The target is a thioesterase domain-containing protein from Alphaproteobacteria.

Target sequence: MDMKETLAAEGWRHDPSEGLIAFLGGLWLRDATGMREFGLLPAPHHANRNGTVHGGMLMTFVDRAFGMTARLTSGAARGATINLSHQFVAPLQIGSFATVTPRIVKLTTRMAFVEGTVWAGDAPILQAQGVWRLAARSDPG

Starting nanobody, numbered sequentially along the chain: QLQLVESGGGLVQAGGSMRLSCAASRNVNLAYMGWHRQAPGKQRELVAKIAGEFEVYADSVKGRFTISRDNTKNTVYLQMNSLKVEDTAVYYCAALSWSDEKRYWGQGTQVTVSS

Predicted starting complex, target first:
């Protein structure tokens, strides 16, 4: 069974997305009560010159995961990254599925504070913390 | 399709209290539930929402209104105390489903605060 079939059997679905994320090959999503898990299946085009996953790809993965979590949890129409800090702990290998389940630390009408750790199995890859500006929804629609 | 069924509302004197309830028609994975209001001639505005363990309130209602949620019934409540004439509005229940990423609205319930 290939990796994509294994992921589907475990409840993951591929989100091809749009724009930059689509250009990079999309991401994987798995929903649970009150939370969304995000996955990255690294492909050769994600590699740095050393053959592991580029740090910028990991930062992009986290930015998308945290930003989407902030927007959906808050119900905001739009969100913008104000700050996103990363501490890289270990390299991520091409072909190693990585996951993050972002956690809302604090939520106000205008801001979301989010944190999370990217894991490959039991191995921590990076930890991150960020702040999102939220655009209030005018109604309905 | 998810439907939000509201109850409560009506006429109350200034300084009084009222409790609104809103139930989702199905047990689905909701990112949040909450309340918005629209006074005549004004834009609909957030009153309060609950997302996970976080409660968020508009500044105009902090300390007077309390939102709570019964996750076993996918029901949200809004306890409104120390009501003011300025609180007069149609109050709308709102929820967002994680799975389809759509916001859903109730049909609204009128709250009228008389002096």

All structures and binding outcomes here are computer predictions rather than measurements.

## Round 1: Trp98His

The starting design has no reliable placement on the target, so the contacts of its CDR3 residue Trp98 are unknown. Which way does predicted binding move with Trp98His?

Result: Downward. The binder still cannot be placed, leaving no contacts to explain the drop.

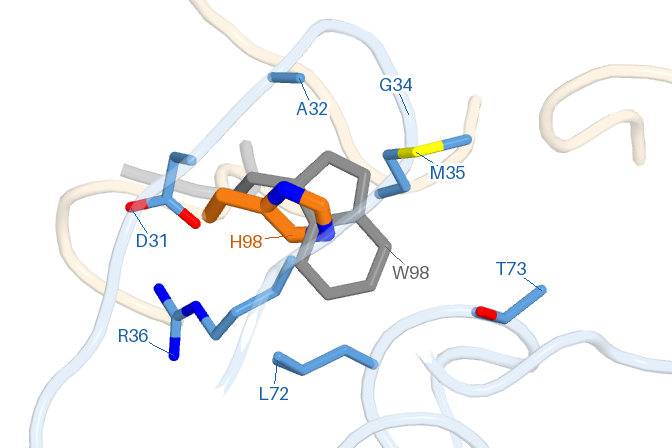
Trp98His near target Met35, Arg36 and Leu72, with the old side chain gray, the new one orange and target residues blue. Throughout, dashed lines are the polar contacts of just the one model drawn; the text follows the consensus of the predictions, so the two can differ.

## Round 2: Trp98Asp

Does Trp98Asp, which puts a negative charge at the same position, raise predicted binding?

Result: No, it lowers it. The placement remains uncertain, as does the cause.

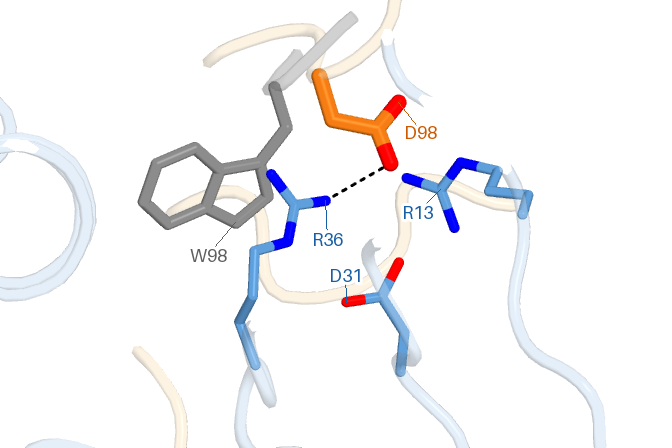
Trp98Asp near target Arg13, Asp31 and Arg36, with the old binder overlaid on the new pose.

## Round 3: Phe54His

Phe54, in the binder's CDR2, also has no known partners. Is modelled complex formation favoured or disfavoured by Phe54His?

Result: Strongly favoured, making this the best design so far. The binder now has a defined position, with His54 against target Ile104, Val105 and Leu107. Its ring hydrogen-bonds to the Ile104 backbone, which phenylalanine's cannot do, and this probably anchors it to the strand.

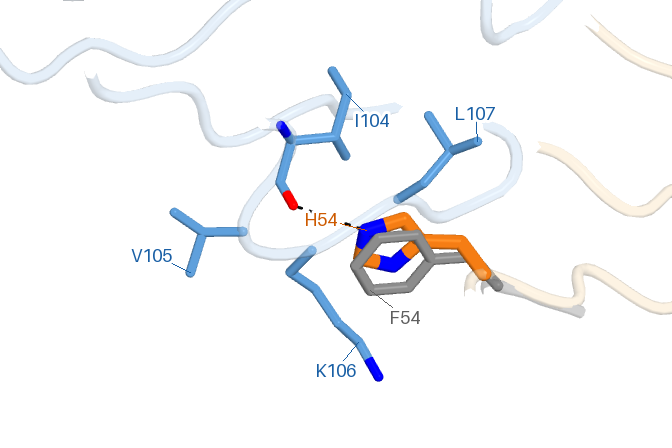
Phe54His with target Ile104, Val105, Lys106 and Leu107.

## Round 4: Ala31Thr and Trp98Thr

Ala31 in CDR1 grazes target Leu72 and Thr73, while binder Trp98 lies against target Met35, Arg36, Thr69 and Leu72. Do Ala31Thr and Trp98Thr send predicted binding up or down, or leave it flat?

Result: Down. Thr31 hydrogen-bonds to the target's Leu72 backbone, but Thr98 keeps only a backbone bond to Arg36, and binder Asn29 loses its bond to target Gly34. The lost tryptophan packing may matter, though neither replacement is tested alone.

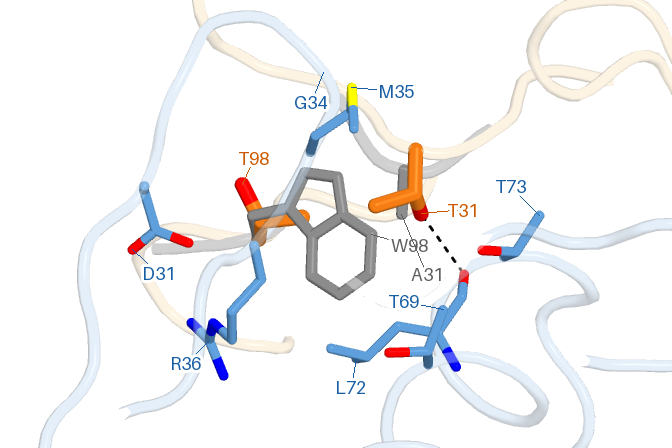
Trp98Thr and Ala31Thr with target Met35, Arg36, Thr69 and Leu72.

## Round 5: Leu30Ile and Arg103Phe

Leu30 in CDR1 has no lasting target contact, and Arg103 in CDR3 sits near the target's likewise positive Arg137. Do Leu30Ile and Arg103Phe make a stronger or weaker predicted binder?

Result: Stronger, and both are carried forward. Phe103 rests on target Gly75 and Arg137, and binder Lys49 shifts its packing from target Ser74 to Leu107. Exchanging repulsion for packing plausibly helps, though Ile30, still without a steady contact, could contribute indirectly.

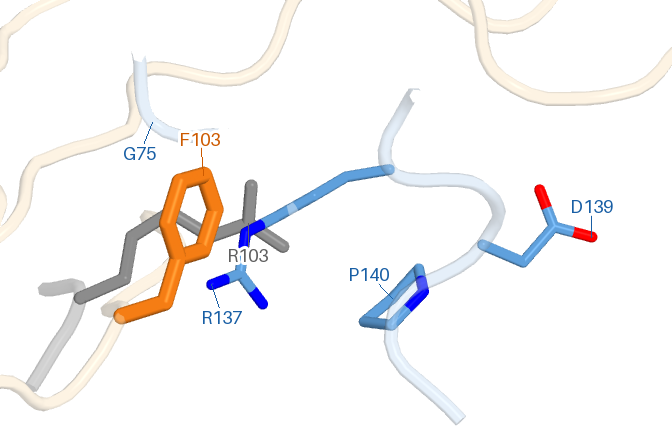
Arg103Phe with target Gly75 and Arg137.

## Round 6: Val56Tyr

Val56 in CDR2 nestles against target Leu107, Thr108 and Thr109. If the best design so far acquires Val56Tyr, where does computed binding go?

Result: Sharply downward. Tyr56 touches only Thr109, adding a hydrogen bond there, and binder Lys49 loses target Leu107. The ring seems too large to fit where valine does.

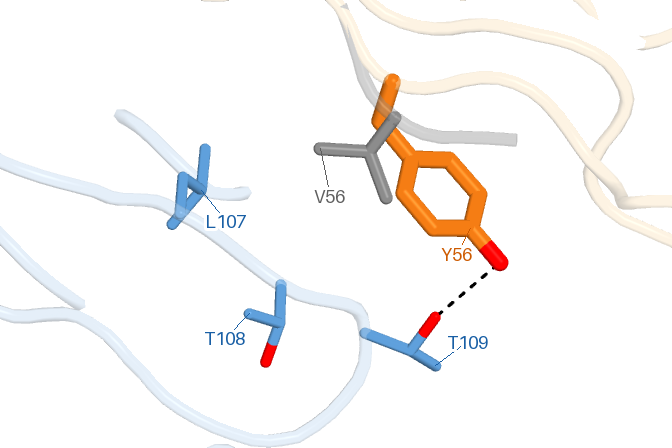
Val56Tyr with target Leu107, Thr108 and Thr109.

## Round 7: Ser99Phe and Glu101Lys

In CDR3, Ser99 brushes target Arg13, while Glu101 forms a salt bridge with target Arg36 and touches Leu72. Do Ser99Phe and Glu101Lys improve predicted binding?

Result: No, it falls steeply, and the binder can no longer be placed reliably. Reversing the charge beside Arg36 is a likely cause, although the added phenylalanine may share the blame.

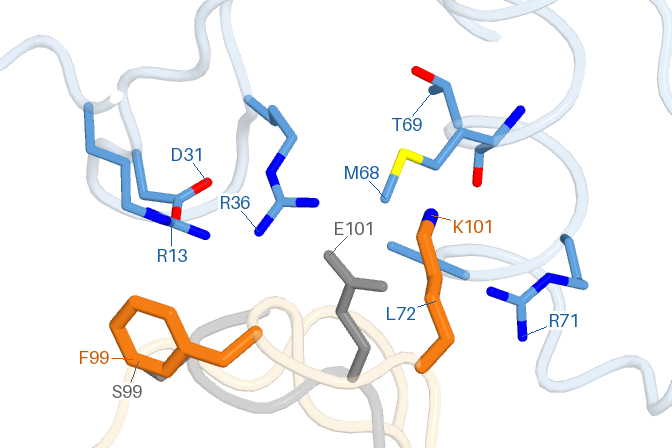
Glu101Lys and Ser99Phe overlaid on the earlier pose, near target Arg13, Arg36 and Leu72.

## Round 8: Leu96Trp

Leu96 in CDR3 meets Leu72 on a target helix. Does Leu96Trp favour or disfavour the predicted complex?

Result: It strongly disfavours it, leaving no dependable binding position. Tryptophan probably needs more room than the helix allows.

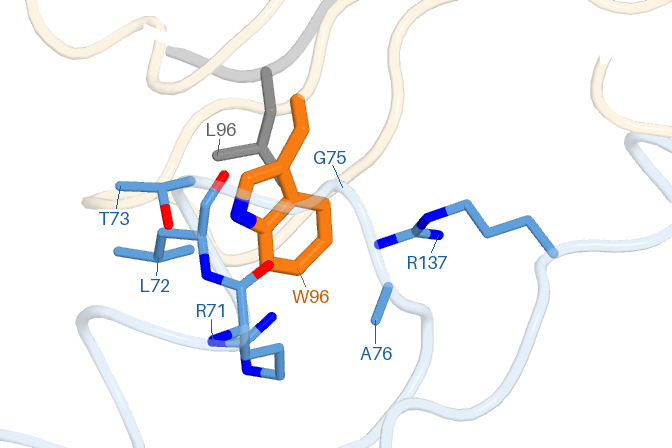
Leu96Trp overlaid on the earlier pose, near target Leu72 and Gly75.

## Round 9: Asn29His and Ser99Lys

Asn29 in CDR1 hydrogen-bonds to the backbone of target Ala32 and Gly34 and leans on Thr33. Binder Ser99 just reaches target Arg13. Is predicted binding up, down or flat with Asn29His and Ser99Lys?

Result: Far down. His29 only skims target Asp31, which Lys99 also contacts, and binder Ala31, Tyr32 and Trp98 lose some packing on the helix. Losing asparagine's bonds may loosen the interface, but the lysine's role cannot be separated.

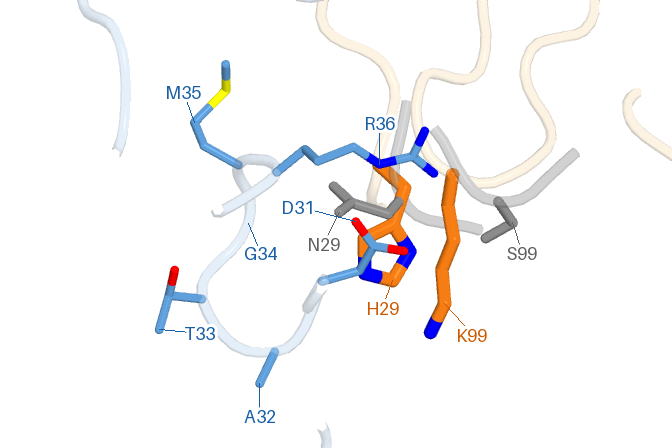
Asn29His and Ser99Lys with target Asp31 through Arg36.

## Round 10: Leu96Ile

Binder Leu96 still rests on target Leu72. Would Leu96Ile be a stronger or weaker candidate?

Result: Stronger, by prediction, and it becomes the best design so far. Ile96 keeps Leu72 and adds target Gly75. Branching nearer the backbone apparently improves the fit without adding bulk.

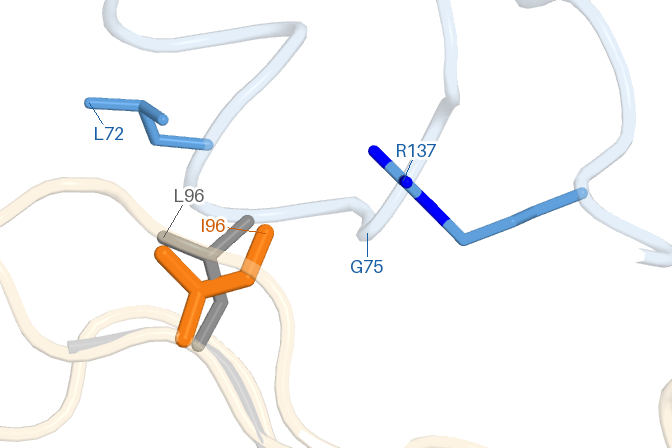
Leu96Ile with target Leu72, Gly75 and Arg137.

## Round 11: Tyr32Leu

Tyr32 in CDR1 covers target Thr73, Ser74 and Gly75 at the helix end. In which direction does Tyr32Leu move expected binding?

Result: Steeply downward. Leu32 retains only Thr73, while binder Lys49 and Trp105 lose packing on target Leu107 and Asp139, respectively. A broad ring probably covers this surface better than a branched chain.

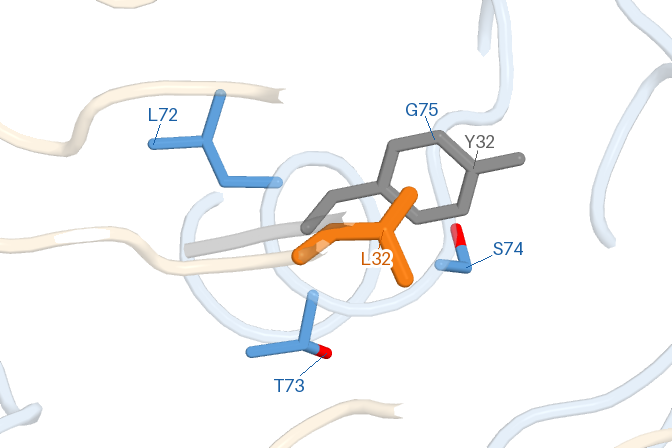
Tyr32Leu with target Leu72 through Gly75.

## Round 12: Ser99Arg and Glu101Ala

Binder Ser99 lightly touches target Arg13 and Arg36, and binder Glu101 pairs with Arg36 and contacts Leu72. Do Ser99Arg and Glu101Ala raise modelled binding?

Result: No, they greatly lower it. Ala101 keeps Leu72 but loses the salt bridge, and Arg99 brings positive charge near Arg13. Either could outweigh a new bond from binder Asn29 to the target's Met35 backbone.

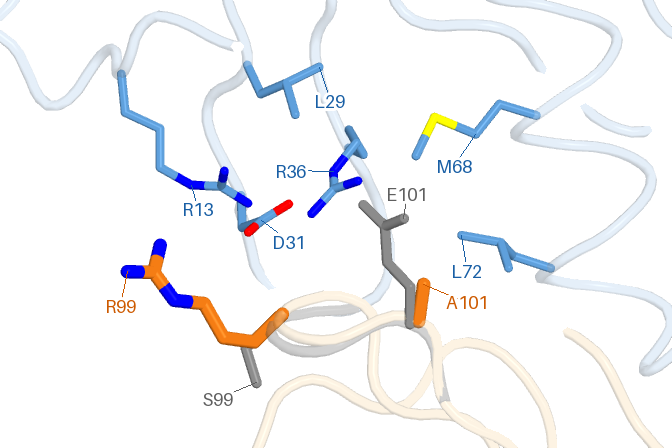
Glu101Ala and Ser99Arg with target Arg13, Arg36 and Leu72.

## Round 13: Ile96Tyr

Binder Ile96 touches target Leu72 and Gly75. Is complex formation predicted to gain or suffer from Ile96Tyr?

Result: It suffers greatly. Tyr96 loses Gly75, and binder Ala31 and Glu101 lose Leu72. New polar contacts, from binder Asn29 to target Met35 and from Glu101 to target Arg13, do not compensate. As with tryptophan, a large ring seems to crowd the helix.

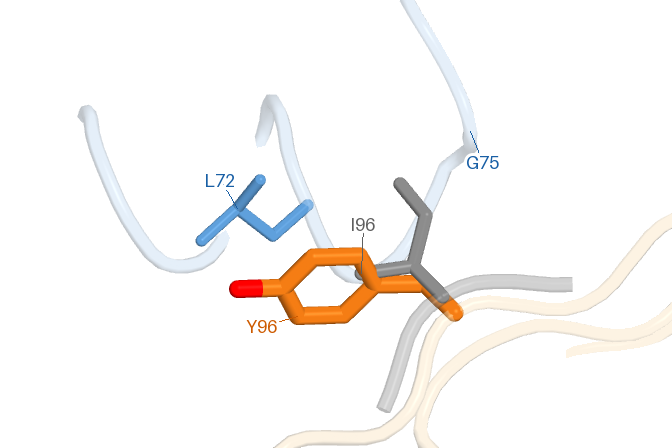
Ile96Tyr with target Leu72 and Gly75.

## Round 14: Asn29Gly and Phe103Tyr

Binder Asn29 holds target Ala32 through Gly34, and binder Phe103 lies on target Gly75 and Arg137. With Asn29Gly and Phe103Tyr, is computed binding up, down or flat?

Result: Down. Tyr103 keeps the same partners and binder Trp98 gains contacts with target Asp31 and Gly34, but Gly29 makes no stable contact. The missing amide is the likelier cause, though the added hydroxyl may also count.

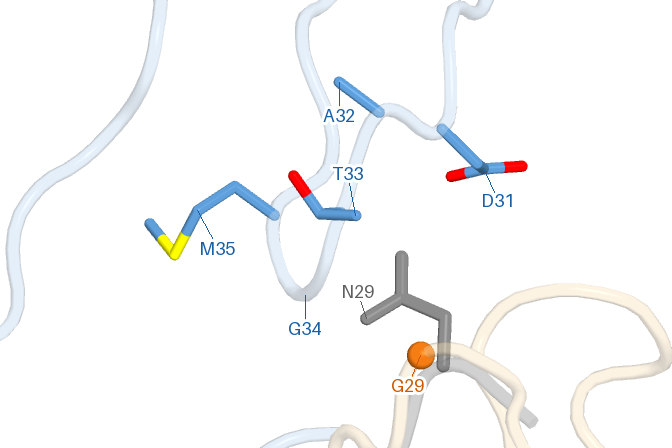
Asn29Gly with target Ala32, Thr33 and Gly34.

## Round 15: Tyr32Phe and Val56Ile

Binder Tyr32 spans target Thr73 through Gly75, and binder Val56 spans target Leu107 through Thr109. Do Tyr32Phe and Val56Ile give a stronger or weaker candidate?

Result: Weaker, the prediction suggests. Both positions keep their partners, so local contacts do not explain it. Elsewhere, packing on target Val105, Leu107 and Asp139 diminishes, Lys106 and Met68 gain contacts, and binder Glu101 nears the similarly charged target Asp15.

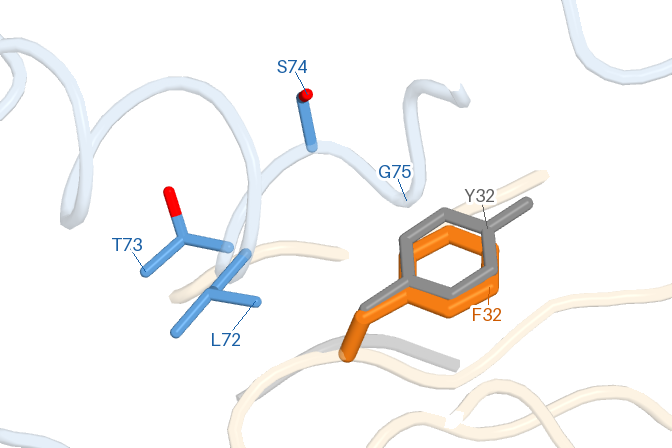
Tyr32Phe with target Leu72 through Gly75.

## Round 16: Trp98Leu

Binder Trp98 contacts target Met35, Arg36, Thr69, Leu72 and Thr73. Where would Trp98Leu take predicted binding?

Result: Probably nowhere; it stays about level, and Trp98 is kept. Leu98 retains the backbone bond to Arg36 and settles against target Asp31, Gly34 and Met35. This alternative packing may offset the lost helix contacts.

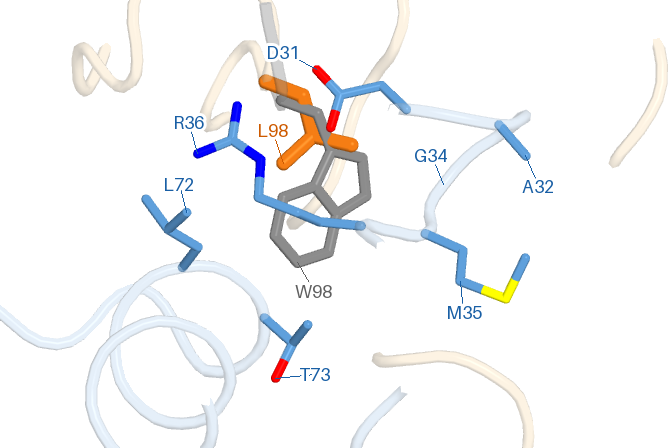
Trp98Leu with target Asp31, Gly34, Met35 and Arg36.

## Round 17: Asn29Asp and Val56Ile

Binder Asn29 bonds to the backbone of target Ala32 and Gly34, while binder Val56 lies along target Leu107 through Thr109. Do Asn29Asp and Val56Ile increase expected binding?

Result: No, it drops sharply. Asp29 merely grazes target Asp31, Ile56 loses Thr109, and several packing shifts from round 15 recur. Aspartate lacks asparagine's hydrogen-bond donor, which probably hurts, although Val56Ile may contribute.

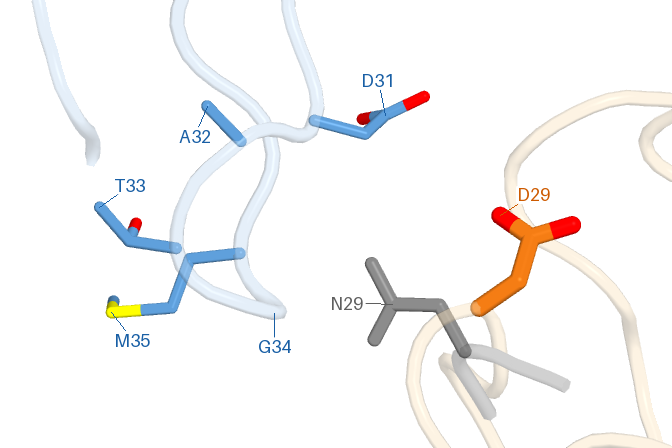
Asn29Asp with target Asp31 through Met35.

## Round 18: Ala31Asp and Glu101Asp

Binder Ala31 and Glu101 both touch target Leu72, and Glu101 pairs with target Arg36. Is the modelled complex favoured or disfavoured by Ala31Asp and Glu101Asp?

Result: Heavily disfavoured, with no trustworthy placement. The binder's Asp31 may press a charge against leucine, or the shorter Asp101 may fall short of the arginine.

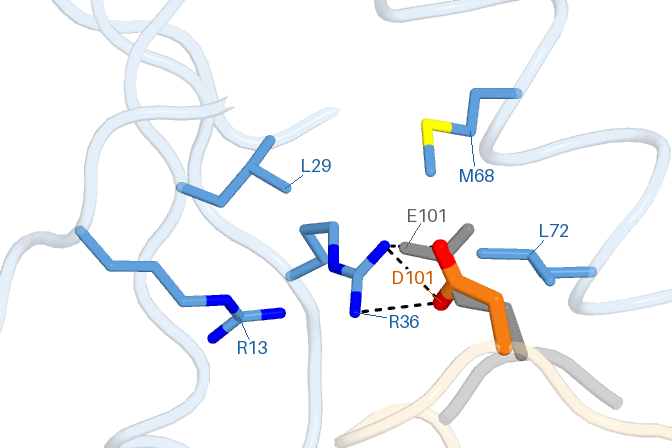
Glu101Asp with target Arg13, Arg36 and Leu72.

## What does this target want from a binder?

The best design overall carries Leu30Ile, Phe54His, Leu96Ile and Arg103Phe. It has a confidently modelled interface and is predicted to bind far better than the start.

Final sequence: QLQLVESGGGLVQAGGSMRLSCAASRNVNIAYMGWHRQAPGKQRELVAKIAGEHEVYADSVKGRFTISRDNTKNTVYLQMNSLKVEDTAVYYCAAISWSDEKFYWGQGTQVTVSS

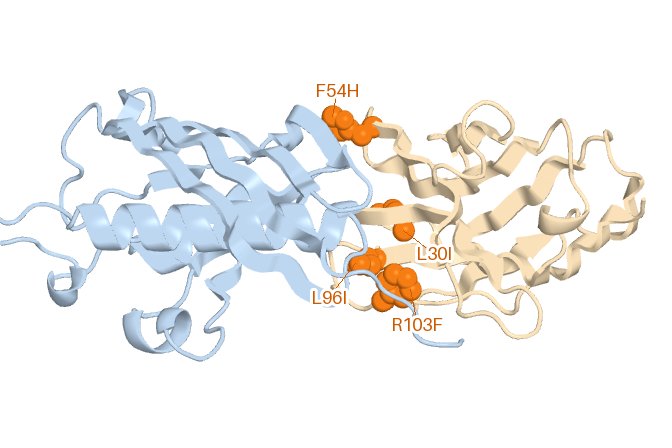
The final complex, with the target pale blue, the binder pale orange and side chains that differ from the start as orange spheres.

The predictions favour side chains that hydrogen-bond to the target's backbone: His54 at target Ile104, the clearest single gain, and probably Asn29 at target Ala32 and Gly34. Around target Leu72 through Gly75, they favour the binder's broad Tyr32 and compact Ile96. Binder Val56 suits target Leu107 through Thr109, while position 98 accepts tryptophan or leucine.

Paired replacements suggest, less firmly, keeping binder Ala31 small, Glu101 opposite target Arg36, and the uncharged Phe103 beside target Arg137. The predictions discourage large rings at binder positions 56 and 96, small polar residues at 98 and, probably, positive charge at 99 or 101. An extra hydrogen bond does not appear to repay the loss of close packing.